The starting design is an antibody Fv that sits against a largely helical face of the bacterial cation transport regulator ChaB. All structures and outcomes described here are computed, with binding predicted from a model's score for the interface and never measured.

Target sequence: MAELNAEKRDDLDKGSFAFPKQRKEPLEDATHVRNAIARFNQVKDVSDDERDEAWKRIKAAAKKHGVDVKEKSWREIGK

Starting design: VH: EVQLQESGPGLVKPSQSLSLTCTVTGYSISGMQFWNWLRQLPGNKLEWMGYILRDIVINYNPSLKRRISITRDTSKNQFFLQLNSVTTEDTATYYCARANVDLMQAMDYWGQGTSVTVSS VL: DIQMTQTTSSLSASLGDRVTISCRASQDISKHLNWYQQKPDGTVKLLIYYASNLHSGVPSRFSGSGSGTDYSLTISNLDQDDIATYFCQQNKGSPFTFGGGTKLEIK

Numbering is sequential along each chain, and antibody residues are marked heavy or light. Target R34 lies at the centre of the site, surrounded by heavy F34, heavy Y51 and light F96. Heavy Q105 hydrogen-bonds to target R34, N35 and the T31 backbone, while the backbone of light N91 bonds to target T31 and R34. Heavy L53 covers target I37 and A38, and heavy D102 forms a salt bridge with target R39. Each mutant is compared with the best design so far, called the parent sequence.

The first mutant, heavy R54→Q + heavy M104→E, is inferior by the score. In CDR-H2, the glutamine keeps the arginine's contact with target I77 and bonds to the G78 backbone. In CDR-H3, the glutamate loses the methionine's faint contact with target T31, and elsewhere heavy I56 leaves target E71. Neither swap can be blamed individually.

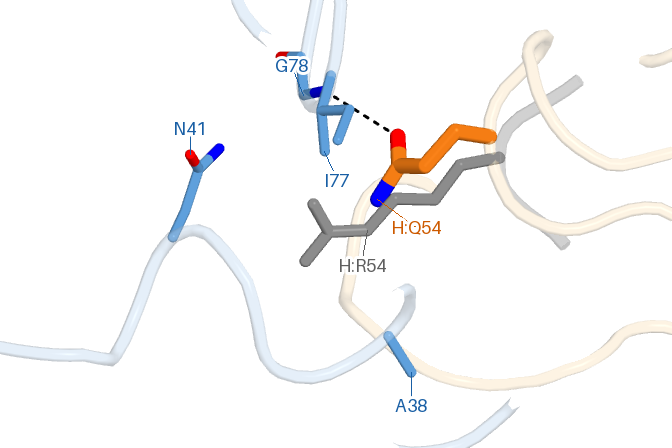
Heavy R54→Q near target I77 and G78, with the old side chain gray, the new one orange and target residues blue. In every panel, a dashed line is a polar contact in that particular model; the text follows the consensus of the predictions, so the two can differ.

Heavy R54→Q + light K92→H is predicted to be tolerated, without gain. The glutamine trades packing against target I77 for a bond to the G78 backbone. The CDR-L3 histidine grazes target A30, T31 and R34 as the lysine did, and just reaches D29. The parent sequence stays.

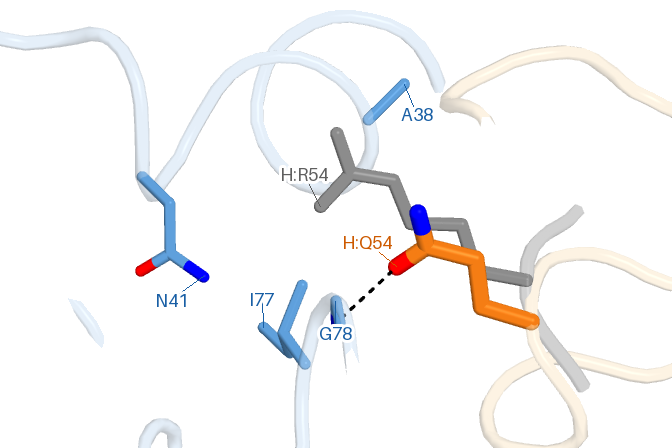
Heavy R54→Q beside target N41, I77 and G78.

The combination heavy F34→L + heavy V101→P + heavy M104→L is predicted to be damaging. Proline bonds through its backbone to target N35 and R39, where valine packed, and heavy L104 remains peripheral. In CDR-H1, a ring lying against target R34 and A38 gives way to a leucine that hardly reaches R34. Losing that aromatic cover is one plausible cause.

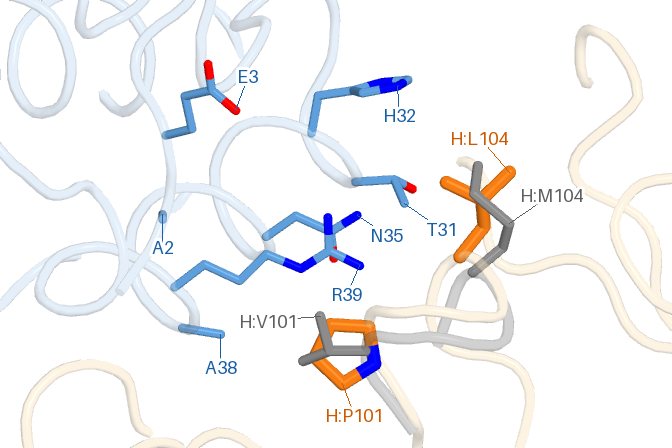
Heavy V101→P and heavy M104→L with target T31, N35, A38 and R39.

Heavy I58→V + heavy Q105→K is far inferior by the score. No reliable placement emerges, so its contacts are unknown. The isoleucine only brushed target D68, whereas the glutamine anchored a hydrogen-bond network. Lysine cannot accept hydrogen bonds as an amide does and would put positive charge near target R34, making it the likelier culprit.

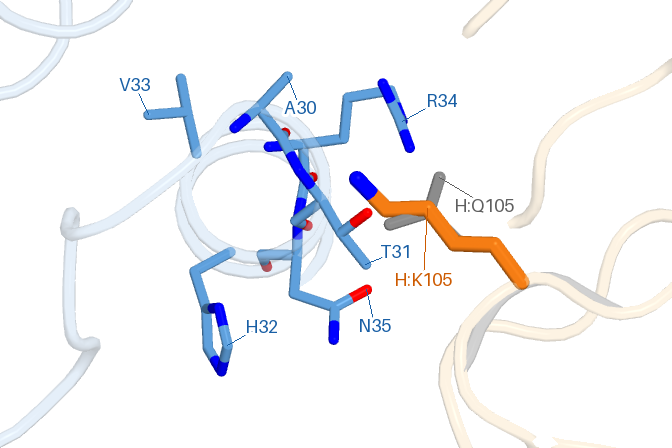
Heavy Q105→K, laid onto the earlier design's pose, near target T31, R34 and N35.

With heavy M32→W + heavy R54→T, the score is essentially unchanged. The CDR-H1 tryptophan keeps target A38 and exchanges Q42 for I77, G78 and K79, while threonine bonds to the target I77 backbone. Broader contact with the target's tail brings no net benefit here, and neither swap is kept.

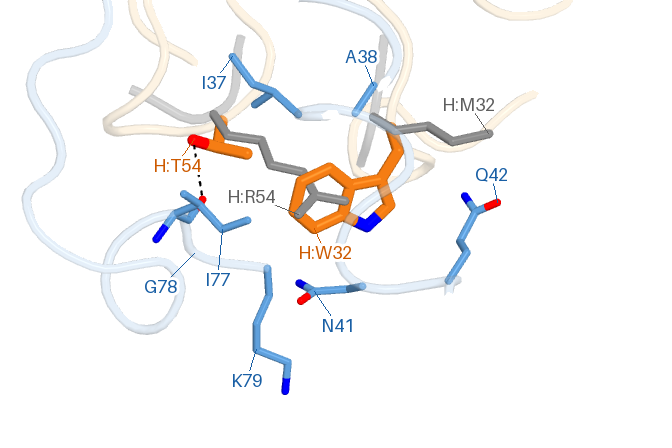
Heavy M32→W and heavy R54→T among target A38, Q42, I77, G78 and K79.

Light K92→H + light F96→W is superior by the score and becomes the parent sequence. Tryptophan lies against target R34 as phenylalanine did, and histidine stays at the rim. Light H32 also settles against target D29, and the heavy V101 backbone bonds to target N35. Since the histidine earlier appeared in a neutral pair, the gain may come from the larger ring, generally a good partner for arginine's flat, charged group.

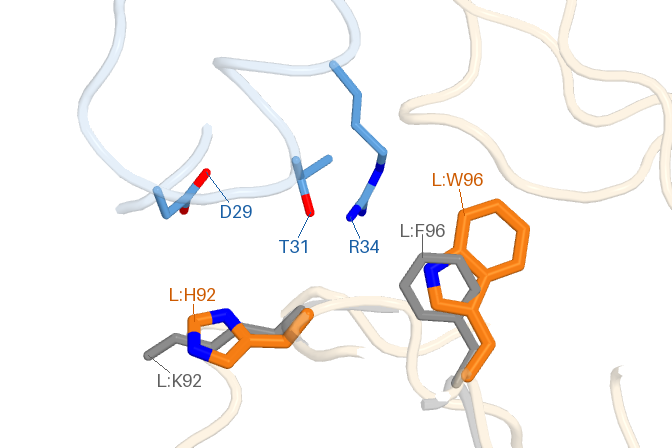
Light K92→H and light F96→W with target D29, T31 and R34.

Next, heavy N100→D + heavy Q105→G + light H92→K is predicted to be damaging. Heavy position 100 makes no lasting contact with either side chain, and the restored lysine only skims target A30. Glycine removes the glutamine's bonds to target T31, R34 and N35, which is probably the main loss.

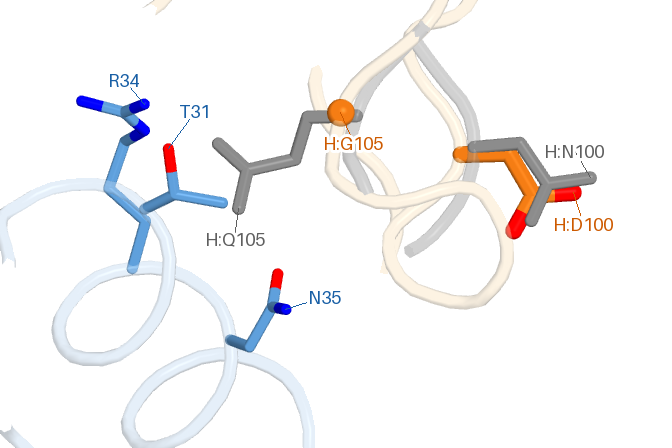
Heavy Q105→G and heavy N100→D with target T31, R34 and N35.

Heavy L53→W + heavy V101→W + heavy Q105→D is predicted to be severely damaging, and the complex cannot be modelled with confidence. Tryptophans may crowd the helix where leucine met target I37 and A38 and valine met N35 and R39. Aspartate is also shorter than glutamine and lacks its hydrogen-bond donor. Any of these could contribute.

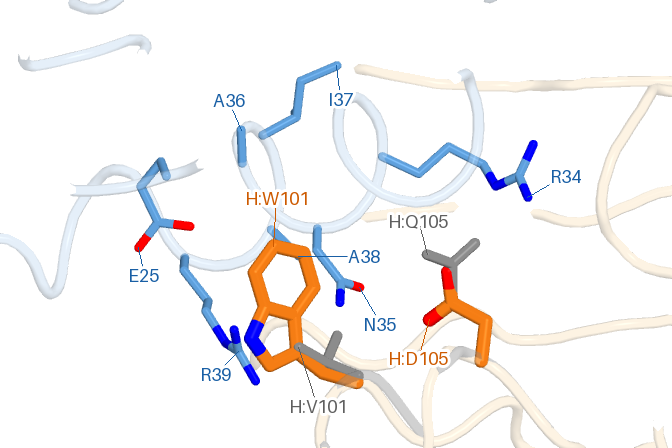
Heavy V101→W and heavy Q105→D, laid onto the earlier design's pose, near target R34, N35, A38 and R39.

The mutant light N91→S + light H92→K is inferior by the score. Serine preserves the backbone bonds to target T31 and R34, while lysine gives up the histidine's marginal contact with target D29. Such small differences do not readily explain the decline.

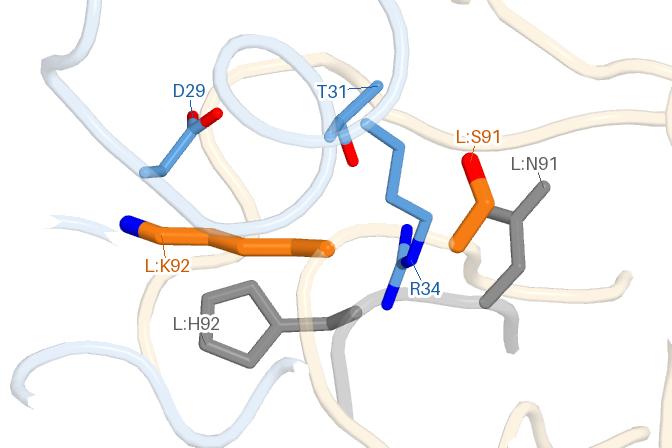
Light N91→S and light H92→K beside target D29, T31 and R34.

Heavy D102→W + light Y50→W is predicted to be tolerated, leaving the parent sequence in place. The heavy tryptophan replaces the salt bridge to target R39 with packing, and the CDR-L2 swap loses a slight touch on target A2. The salt bridge therefore seems replaceable.

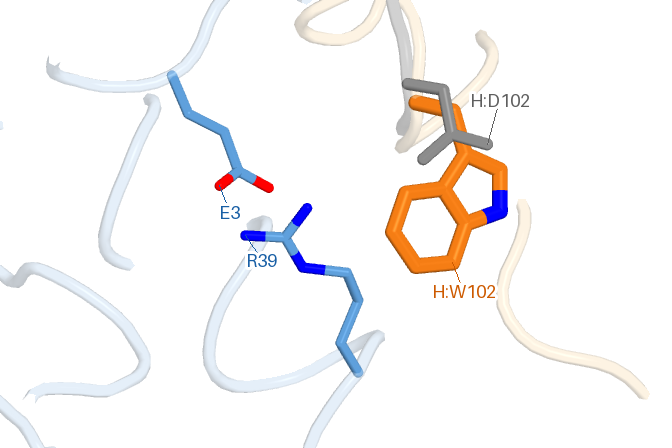
Heavy D102→W with target E3 and R39.

Heavy R54→Q + heavy V101→T is predicted to be advantageous, and both swaps enter the parent sequence. Threonine, similar to valine in size, rests on target A38 and R39 instead of N35 and R39. Glutamine, like the arginine it replaces, only grazes the target's tail. Nearby, the heavy D55 backbone bonds to target K72, heavy N59 meets target D68, and heavy M32 moves from target Q42 to I77. A reseating of CDR-H2 may explain the gain, though neither swap is isolated.

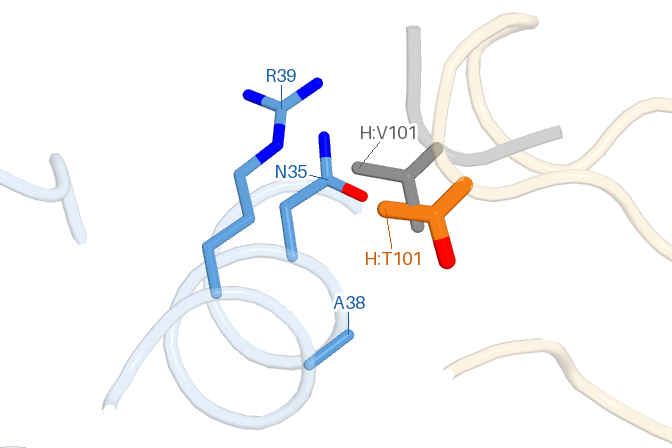
Heavy V101→T beside target N35, A38 and R39.

Heavy M104→E + light W96→F is far inferior by the score. Glutamate skims target T31 and N35 as methionine did, and the smaller ring still meets target R34. However, heavy T101 exchanges its packing for a backbone bond to target R39, and heavy D55 loses target K72. The drop fits a preference for tryptophan beside the arginine, although glutamate may share the cost.

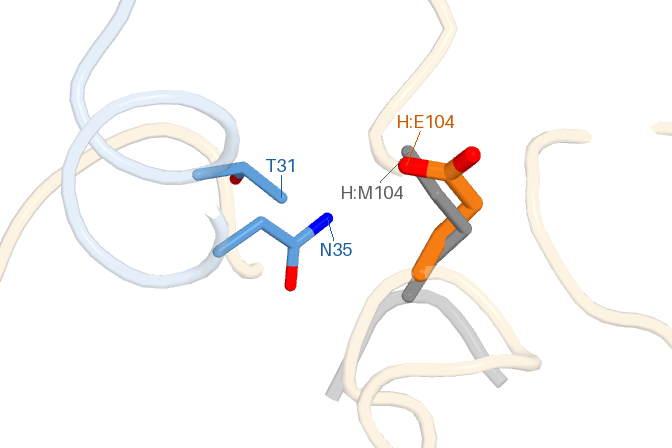
Heavy M104→E near target T31 and N35.

The pair heavy T101→V + heavy M104→E is predicted to be damaging. Valine retains target A38 and R39 and adds a backbone bond to R39, while glutamate stays marginal. Apart from the lost bond between heavy D55 and target K72, the contacts offer little explanation.

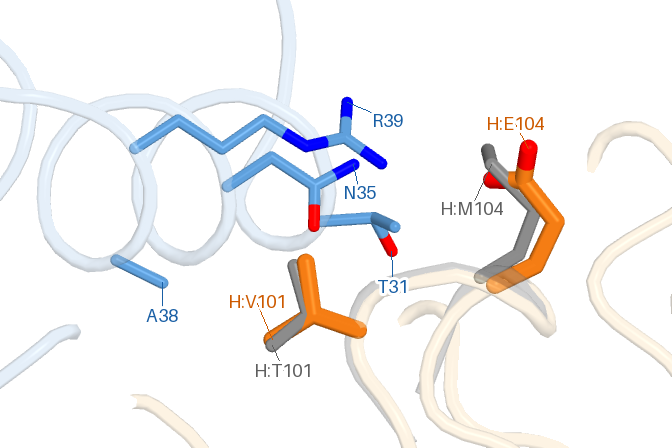
Heavy T101→V and heavy M104→E with target T31, N35, A38 and R39.

Heavy M104→E + light N91→A is inferior by the score. Alanine keeps the backbone bonds to target T31 and R34, and glutamate keeps the faint contacts of methionine. The cause is unclear, but both replacements of light N91 occur in poorer mutants, so its side chain may help shape the loop.

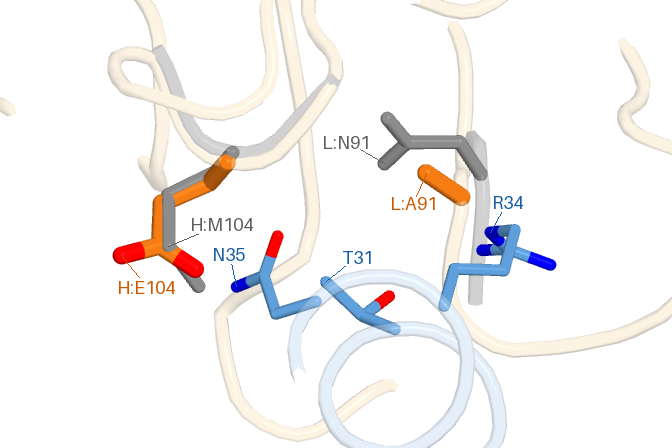
Light N91→A and heavy M104→E near target T31, R34 and N35.

Heavy T101→V + heavy M104→E + light P95→V is superior by the score, and all three swaps are kept. Heavy V101 again adds a backbone bond to target R39, and glutamate just reaches target N35. Because the two heavy swaps alone are inferior against the same parent sequence, the credit belongs to light P95→V. Neither residue there steadily touches the target, but the light G93 backbone now bonds to target R34 and light S94 meets target G66. Removing proline's constraint probably lets CDR-L3 fit more closely.

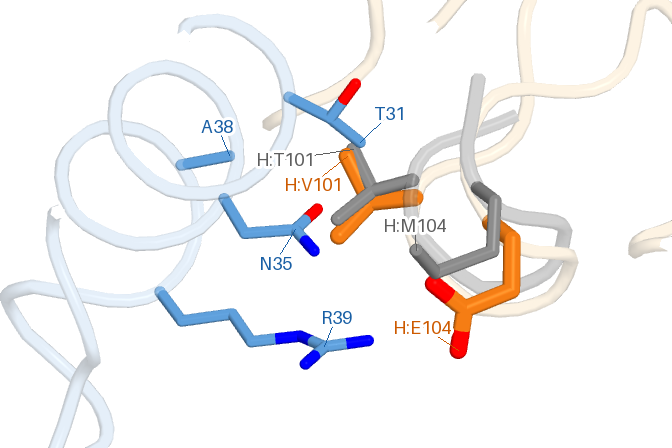
Heavy T101→V and heavy M104→E beside target T31, N35, A38 and R39.

This mutant is the best overall, far superior to the start by the score and with a confidently modelled interface. It carries heavy R54→Q + heavy M104→E + light K92→H + light P95→V + light F96→W.

Final design: VH: EVQLQESGPGLVKPSQSLSLTCTVTGYSISGMQFWNWLRQLPGNKLEWMGYILQDIVINYNPSLKRRISITRDTSKNQFFLQLNSVTTEDTATYYCARANVDLEQAMDYWGQGTSVTVSS VL: DIQMTQTTSSLSASLGDRVTISCRASQDISKHLNWYQQKPDGTVKLLIYYASNLHSGVPSRFSGSGSGTDYSLTISNLDQDDIATYFCQQNHGSVWTFGGGTKLEIK

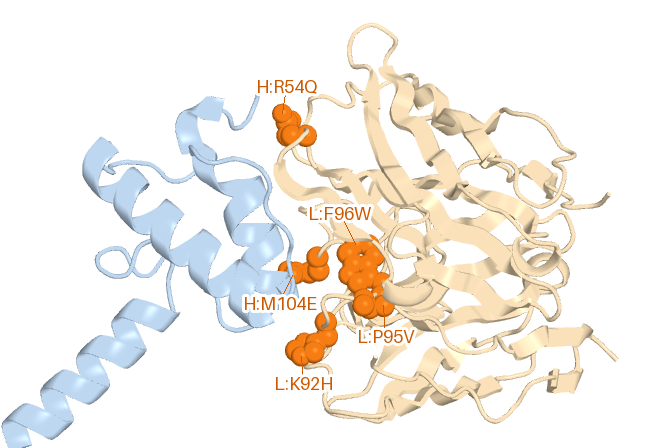
The final complex, with the target pale blue, the binder pale orange and side chains that differ from the start as orange spheres.

The predictions favor a binder that encloses target R34 with aromatic side chains at heavy 34, heavy 51 and light 96, the last preferably tryptophan. They favor glutamine at heavy 105 for bonding to target T31, R34 and N35, and a CDR-L3 with light N91, H92 and V95 that presents its backbone to the target. Moderately sized residues, leucine at heavy 53 and valine or threonine at heavy 101, suit the surface around target A38, whereas heavy 32, 54 and 102 appear more permissive. Changes to avoid, though judged from combined swaps, are replacing heavy Q105, shrinking the rings around target R34 and crowding the helix with bulky residues. Heavy E104 survives without evidence of any benefit of its own, since every other mutant that introduces it is inferior by the score.